User: The target is an AraC family transcriptional regulator from Xanthocytophaga, possibly a single domain of it.

Target sequence: MPNLDIITDSKESIQHSFDRIATDLIHNWHLKVNDTLYSFTEIEFYFFMTDIHQDTASREHNYDKGFWRFHQKGLDITFQSQDNSDGGILIRGLKTHTEYINGPVLVLEHIFRKMDSIIMLNKEFGLVLKPEPSDELIYKTQRHGLPHNPENEFKEELYRYFINLEHWNKRHINPLEKARIRKNSVLVGNS

Starting minibinder: MKRRTFDIDEIREEFEKLYEENKENLEKMPPSKYRRLLHLGFAIAASDSGNKVVVELDEDDFDD

Folding the sequences together gives this model.
């Protein structure tokens, strides 16, 4: 299981924790679904903490860290809930060696269809370490599709991490959104 | 809108109910019901693989 701990000393320490976790998930971990190994291509961070990080886009929960939370907009991995904080990581994109799946609902539906035999066969699901870390350049940009809330001071923060934008499935992303992502992205690791 | 959260025992019960009601005509299920069936089934598989799971669905998801 990856280390999902967030250092909450400051906004900057939280953001550095996001960079670390995103890099670890993308470079070091596969999502295994039965016989298929996926790599993460796009993930999006949500974290609320009283005073320090009041990101109201984060959905409140009361689960321990490392839950898989299945909901109408996709699939999350949870951060530890505490009295003053909670959050999670939305999976927005996956790839195999042959295809990219882009969009959080499409990701969820794709892996559900891979489990079509879920009723009749043995099933495997979970995070497994890659035999070798991958080395893709990781970029971050603003989150997309956030609820309108003019008082959320964190709505423009770069909490959407991605790789290999030019290889994304053209049917899953329109050209205007792709161009906006390209224009607004920042390389992770170049503070 | 009410959001319903399922623990693993509730997930299994709801899956079995929904599957038994529709298993002979899965291709004719409304999209929201099919998605619900798949969410529950996937959560069961994830739990059986040793993961901690929760399912959160809005009541309106049945009308897709």
């Amino acid at each position: 299981m990856p280390n999902l701990d967030i250092i909450t000393d400051s906004k900057e320490s939280i953001q550095h924790s996001f960079d670390r976790i995103a890099t670890d998930l993308i470079h070091n971990w596969h999502l295994k679904v039965n016989d298929t190994l996926y790599s993460f291509t796009e993930i999006e961070f949500y974290f609320f903490m009283t005073d320090i990080h009041q990101d109201t886009a984060s959905r409140e929960h009361n689960y321990d860290k490392g839950f898989w939370r299945f909901h109408q907009k996709g699939l999350d991995i949870t951060f530890q809930s505490q009295d003053n904080s909670d959050g999670g990581i939305l999976i927005r994109g996956l790839k195999t060696h042959t295809e990219y799946i882009n969009g959080p609902v499409l990701v969820l539906e794709h892996i559900f269809r891979k489990m079509d035999s879920i009723i009749m066969l043995n099933k495997e699901f979970g995070l497994v370490l890659k035999p070798e870390p991958s080395d893709e350049l990781i970029y971050k940009t603003q989150r997309h599709g956030l609820p309108h809330n003019p008082e959320n001071e964190f709505k423009e923060e770069l909490y959407r991490y991605f790789i290999n934008l030019e290889h994304w499935n053209k049917r899953h992303i329109n050209p205007l959104e792709k161009a906006r992502i390209r224009k607004n992205s920042v390389l992770v690791g170049n503070s | 809108m009410k959001r319903r959260t399922f623990d693993i025992d509730e997930i299994r019960e709801e899956f079995e109910k929904l599957y038994e009601e529709n298993k002979e005509n899965l291709e004719k299920m409304p999209p929201s019901k099919y998605r619900r069936l798949l969410h529950l089934g996937f959560a069961i598989a994830a739990s059986d693989s040793g993961n901690k799971v929760v399912v959160e669905l809005d009541e309106d998801d049945f009308d897709d």

Expert: All structures and binding changes here are computational predictions, not experimental observations.

User: What does the binder mutation G41F do in the first trial?

Expert: Computed binding is essentially unchanged, so the starting design remains the incumbent. G41, in helix 2, has no steady contact, while phenylalanine reaches target F112 and M120. The extra hydrophobic contact brings no evident benefit.

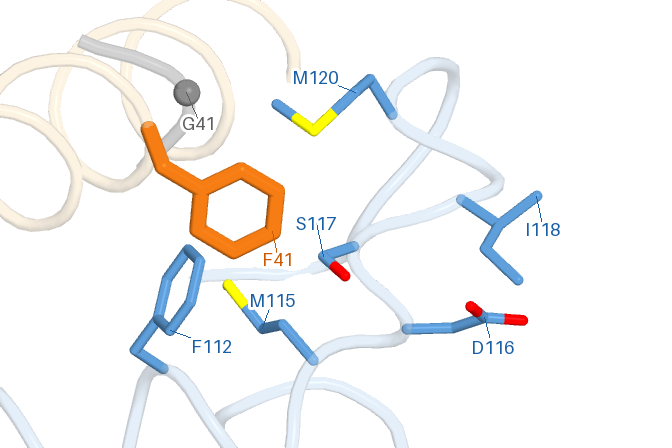
G41F near target F112 and M120, with the old side chain gray, the new one orange and target residues blue. Dashes in these pictures mark polar contacts in a single prediction; the description keeps to bonds found in a majority of the models.

User: How about A45I/V53I/V55I?

Expert: It scores below the incumbent and is dropped. In helix 2, I45 keeps target M115 but trades K123 for I118. In strand 2, position 53 still meets target F70 and position 55 still only grazes it. The added bulk may fit poorly, but no single mutation can be blamed.

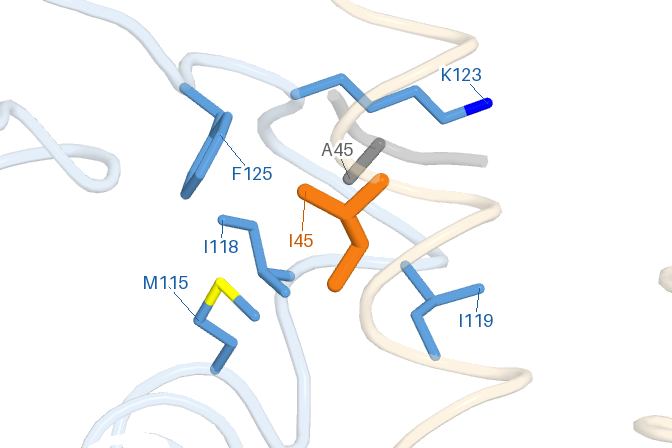
A45I beside target M115, I118 and K123.

User: And Y19L/F42M/V54A?

Expert: The predicted effect is neutral, and the incumbent stays. Position 19, in helix 1, has no steady contact either way. M42 keeps the phenylalanine's hydrophobic partners except target L108, and A54 still meets target Y63 and R69. Smaller side chains seem tolerated, though new contacts elsewhere, including binder H39 with target F70 and H71, could compensate.

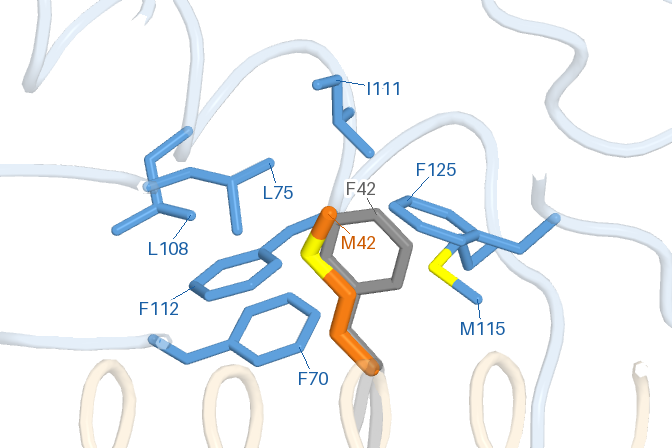
F42M among target F70, L108, F112 and F125.

User: What happens with R35I/A46W/K52T?

Expert: The set is predicted to destabilize the complex severely and is discarded. No reliable binding geometry emerges, so the new contacts are unknown. Isoleucine cannot keep R35's salt bridge to target E109, and threonine shortens a loop residue lying against target F67. Tryptophan might crowd the spot where A46 meets target F70 and F125.

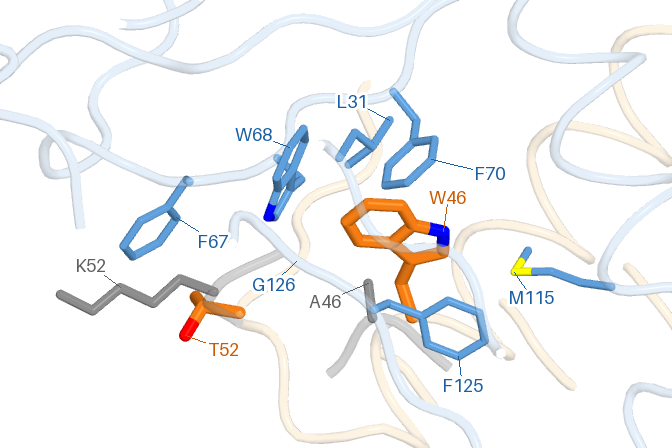
A46W and K52T near target F67, W68, F70 and F125.

User: What about D61E?

Expert: It scores level with the incumbent and is not kept. This loop residue only brushes target Q72, and lengthening it while preserving the charge leaves that unchanged.

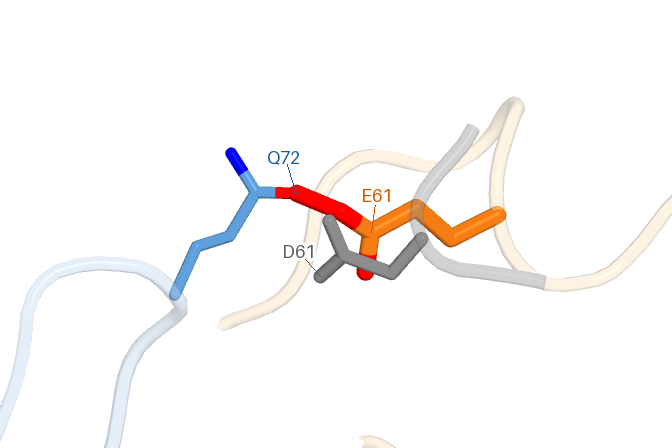
D61E near target Q72.

User: How does F42Y/V53F/E56K fare?

Expert: Computed binding goes down sharply, and the incumbent holds. The binder's placement is too uncertain to read contacts from. E56, in strand 2, forms salt bridges with target R59 and R69, so lysine there could be repelled. The larger side chains at 42 and 53, both positions facing target F70, might also contribute.

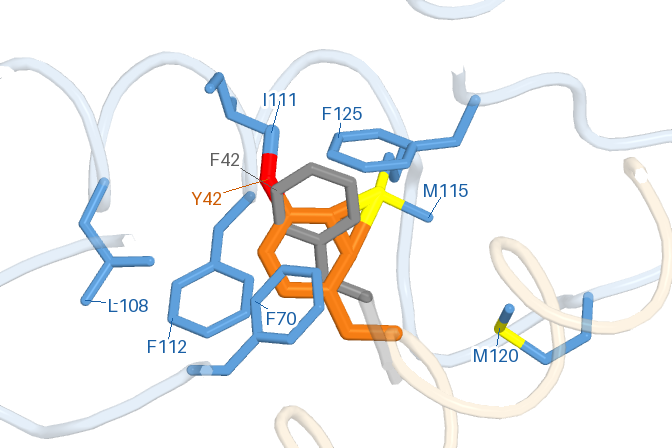
F42Y among target F70, I111, F112 and M115.

User: And Y34N?

Expert: Predicted binding hardly moves, so it is not adopted. Y34, in helix 2, skims target R113, while asparagine has no steady partner. The ring appears to contribute little in this design.

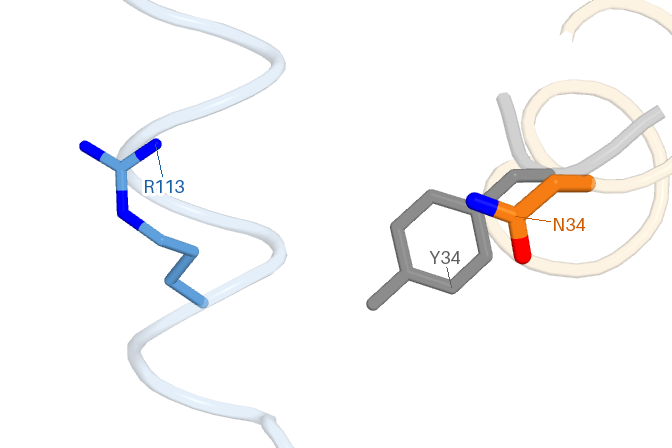
Y34N near target R113.

User: What does E56M do?

Expert: It scores about the same as the incumbent, which stays. Methionine loses the salt bridges but lies against target R59 and keeps the backbone hydrogen bonding with target F70. A negative charge seems dispensable here, perhaps because packing by the long side chain makes up for it.

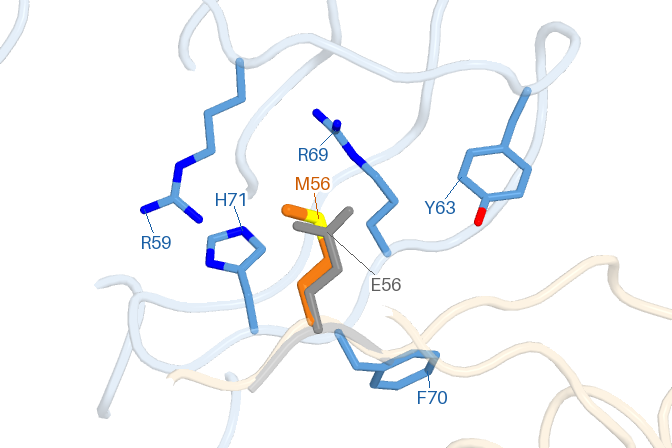
E56M beside target R59, R69 and F70.

User: What about F15A/A45Q/K52Y?

Expert: The predicted effect is negative, so these are dropped, and the modelled arrangement is too doubtful to explain why. F15, in helix 1, has no steady target contact but might support the binder's fold. Glutamine adds polar bulk near target M115, and tyrosine replaces a flexible lysine beside target F67.

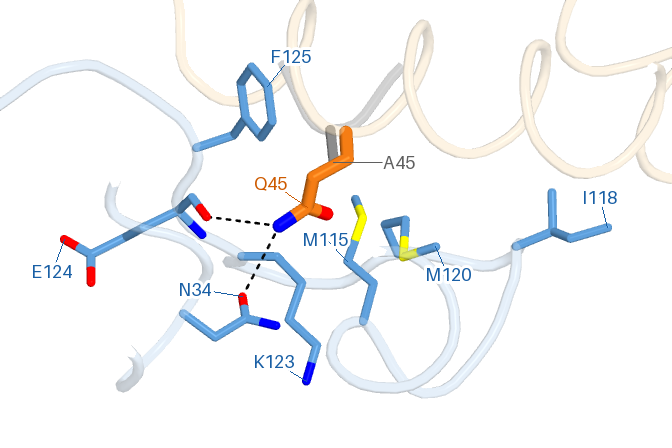
A45Q near target M115, I118 and K123.

User: And L38Y/F42Y/A45G, all in helix 2?

Expert: Computed binding holds steady, and the starting design remains the incumbent. Y38 extends from target F112 to M115 and I118. Y42 exchanges target L108 for V33 and hydrogen-bonds to the backbone of target I111, while G45 retains only a glancing contact with target K123. Tyrosine can therefore be accommodated at 42, at least alongside these mutations.

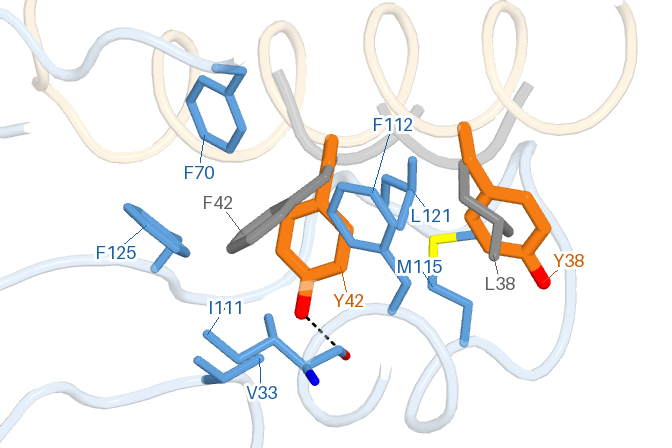
F42Y and L38Y near target V33, I111, F112 and M115.

User: What does L38Q do alone?

Expert: It is predicted to strengthen binding greatly and becomes the incumbent. Glutamine rests on target F112, as leucine does. Nearby, binder R35 gains target F112 and binder H39 gains target F70 and H71, while F42 loses target L108 and A45 loses target M115. Helix 2 may be settling differently, but the contacts do not fully explain so large a gain.

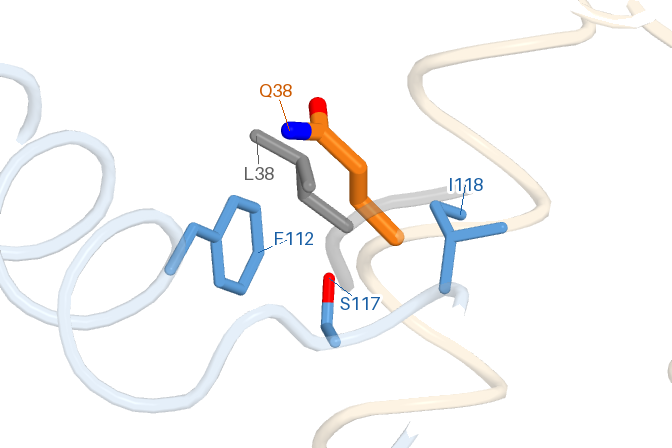
L38Q beside target F112, S117 and I118.

User: How about L37K on top of that?

Expert: It scores far below the new incumbent and is discarded. L37, in helix 2, lies against target I118, whereas lysine finds no steady partner. The recently gained contacts of binder R35 with target F112 and binder H39 with target H71 also disappear. A charged side chain probably suits this hydrophobic spot poorly.

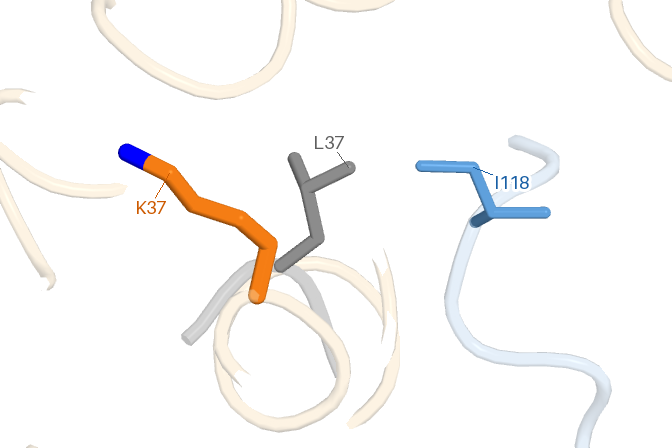
L37K near target I118.

User: And R35F?

Expert: Computed binding goes up, so R35F joins L38Q in the incumbent. The salt bridge to target E109 is gone, but the ring packs against both E109 and F112, and binder F15 picks up target I118. Aromatic packing seems more useful here than the charge pair.

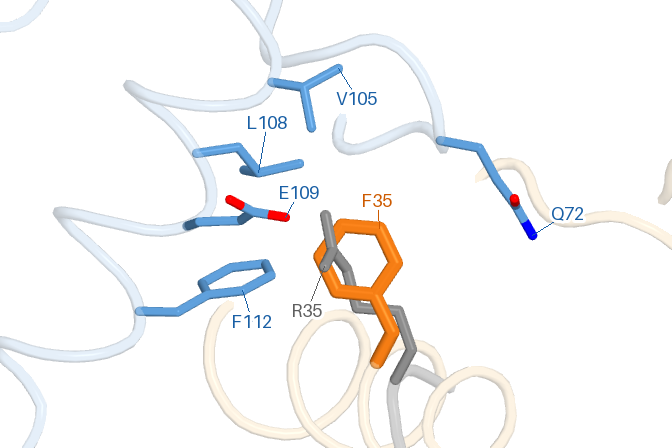
R35F beside target E109 and F112.

User: What happens with E56N?

Expert: It is predicted to weaken binding and is not kept. The salt bridge with target R69 becomes a hydrogen bond, and the backbone pairing with target F70 survives. The binder also shifts, and its K52 loses target G66. Since methionine is tolerated in the starting design, asparagine's shorter reach may matter as well as the lost charge.

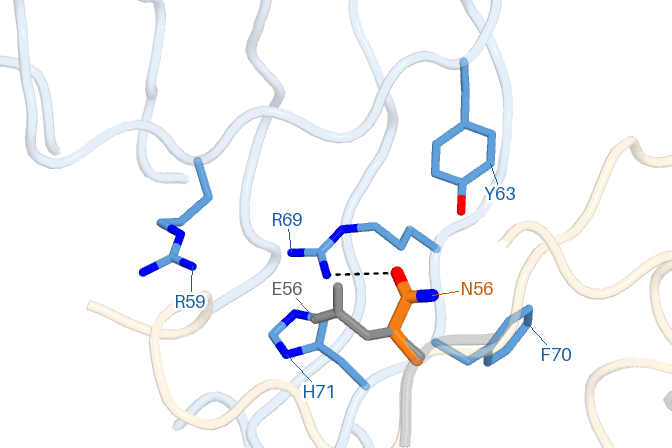
E56N beside target R69 and F70.

User: What about H39L/F42A/V54I?

Expert: This combination is predicted to stabilize the complex, and all three mutations enter the incumbent. L39 gives up a hydrogen bond to the backbone of target H71 but still packs against target F70, H71, L108 and F112, a mostly hydrophobic setting. A42 keeps only target F70 and F112, while I54 adds target F67. Binder Q38 gains target I118 and a backbone hydrogen bond to target S117. Removing the ring at 42 may let the helix sit better, though the credit cannot be divided.

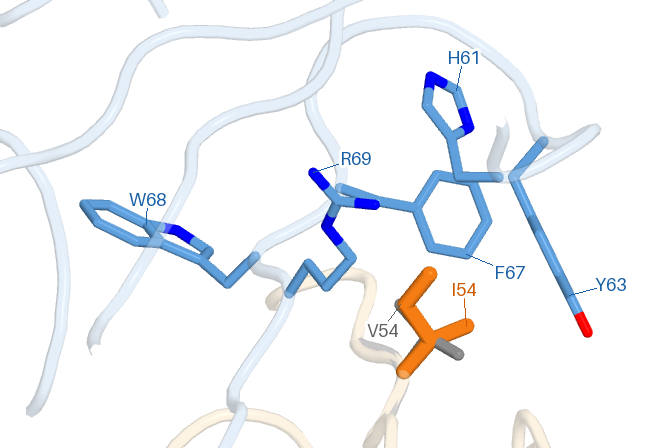
V54I beside target Y63, F67 and R69.

User: And Q38M/A45L/K52I?

Expert: The predicted effect is strongly negative, and the incumbent stands. M38 keeps target F112 and gains E109 but loses S117 and I118. L45 adds target M115, while I52 loses lysine's hydrogen bond to the backbone of target K65. The binder shifts, and its Y19 and Y34 leave target I118. These losses may outweigh the new packing, with no one mutation singled out.

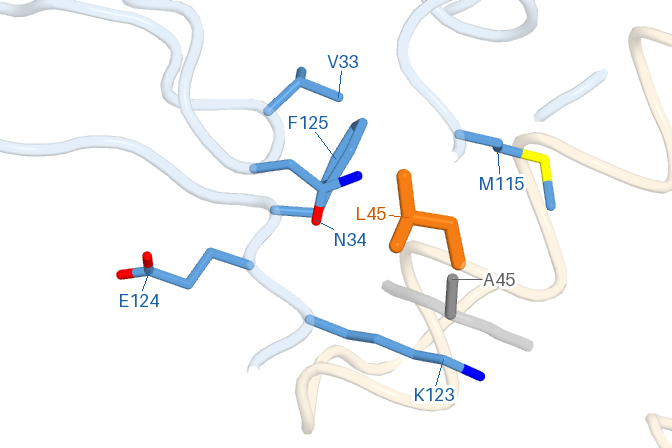
A45L near target M115, K123 and F125.

User: Which design is best overall?

Expert: The one carrying R35F/L38Q/H39L/F42A/V54I. It scores far above the start, and its interface is predicted with confidence.

Final sequence: MKRRTFDIDEIREEFEKLYEENKENLEKMPPSKYFRLQLLGAAIAASDSGNKVIVELDEDDFDD

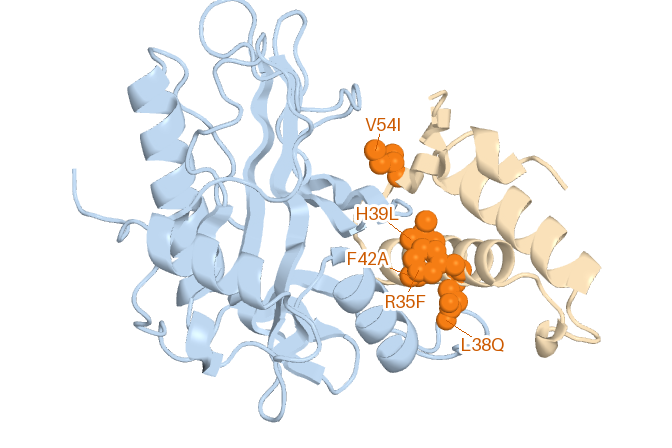
The final complex, with the target pale blue, the binder pale orange and the changed side chains as orange spheres.

User: What does this target want from a binder?

Expert: The predictions favor a helix covering the hydrophobic surface around target F70, F112, I118 and F125, next to a strand whose backbone pairs with target W68 and F70.

On the binder's helix, single mutations support an aromatic ring at 35, leucine over lysine at 37 and glutamine over leucine at 38. Leucine at 39 and alanine at 42 are favored as a set with isoleucine at 54, and position 42 tolerates several sizes. S49 and N51, never varied, hydrogen-bond to the backbone of target F125. On the strand, a long side chain seems to suit 56, either glutamate facing target R69 or, in the starting design, methionine.

The predictions argue against lysine at 37 and asparagine at 56. They also caution against enlarging 45, 46 or 53, replacing K52, or putting a positive charge at 56, although those mutations appear only in combinations. Extra hydrophobic contact, as at 41, does not by itself improve computed binding.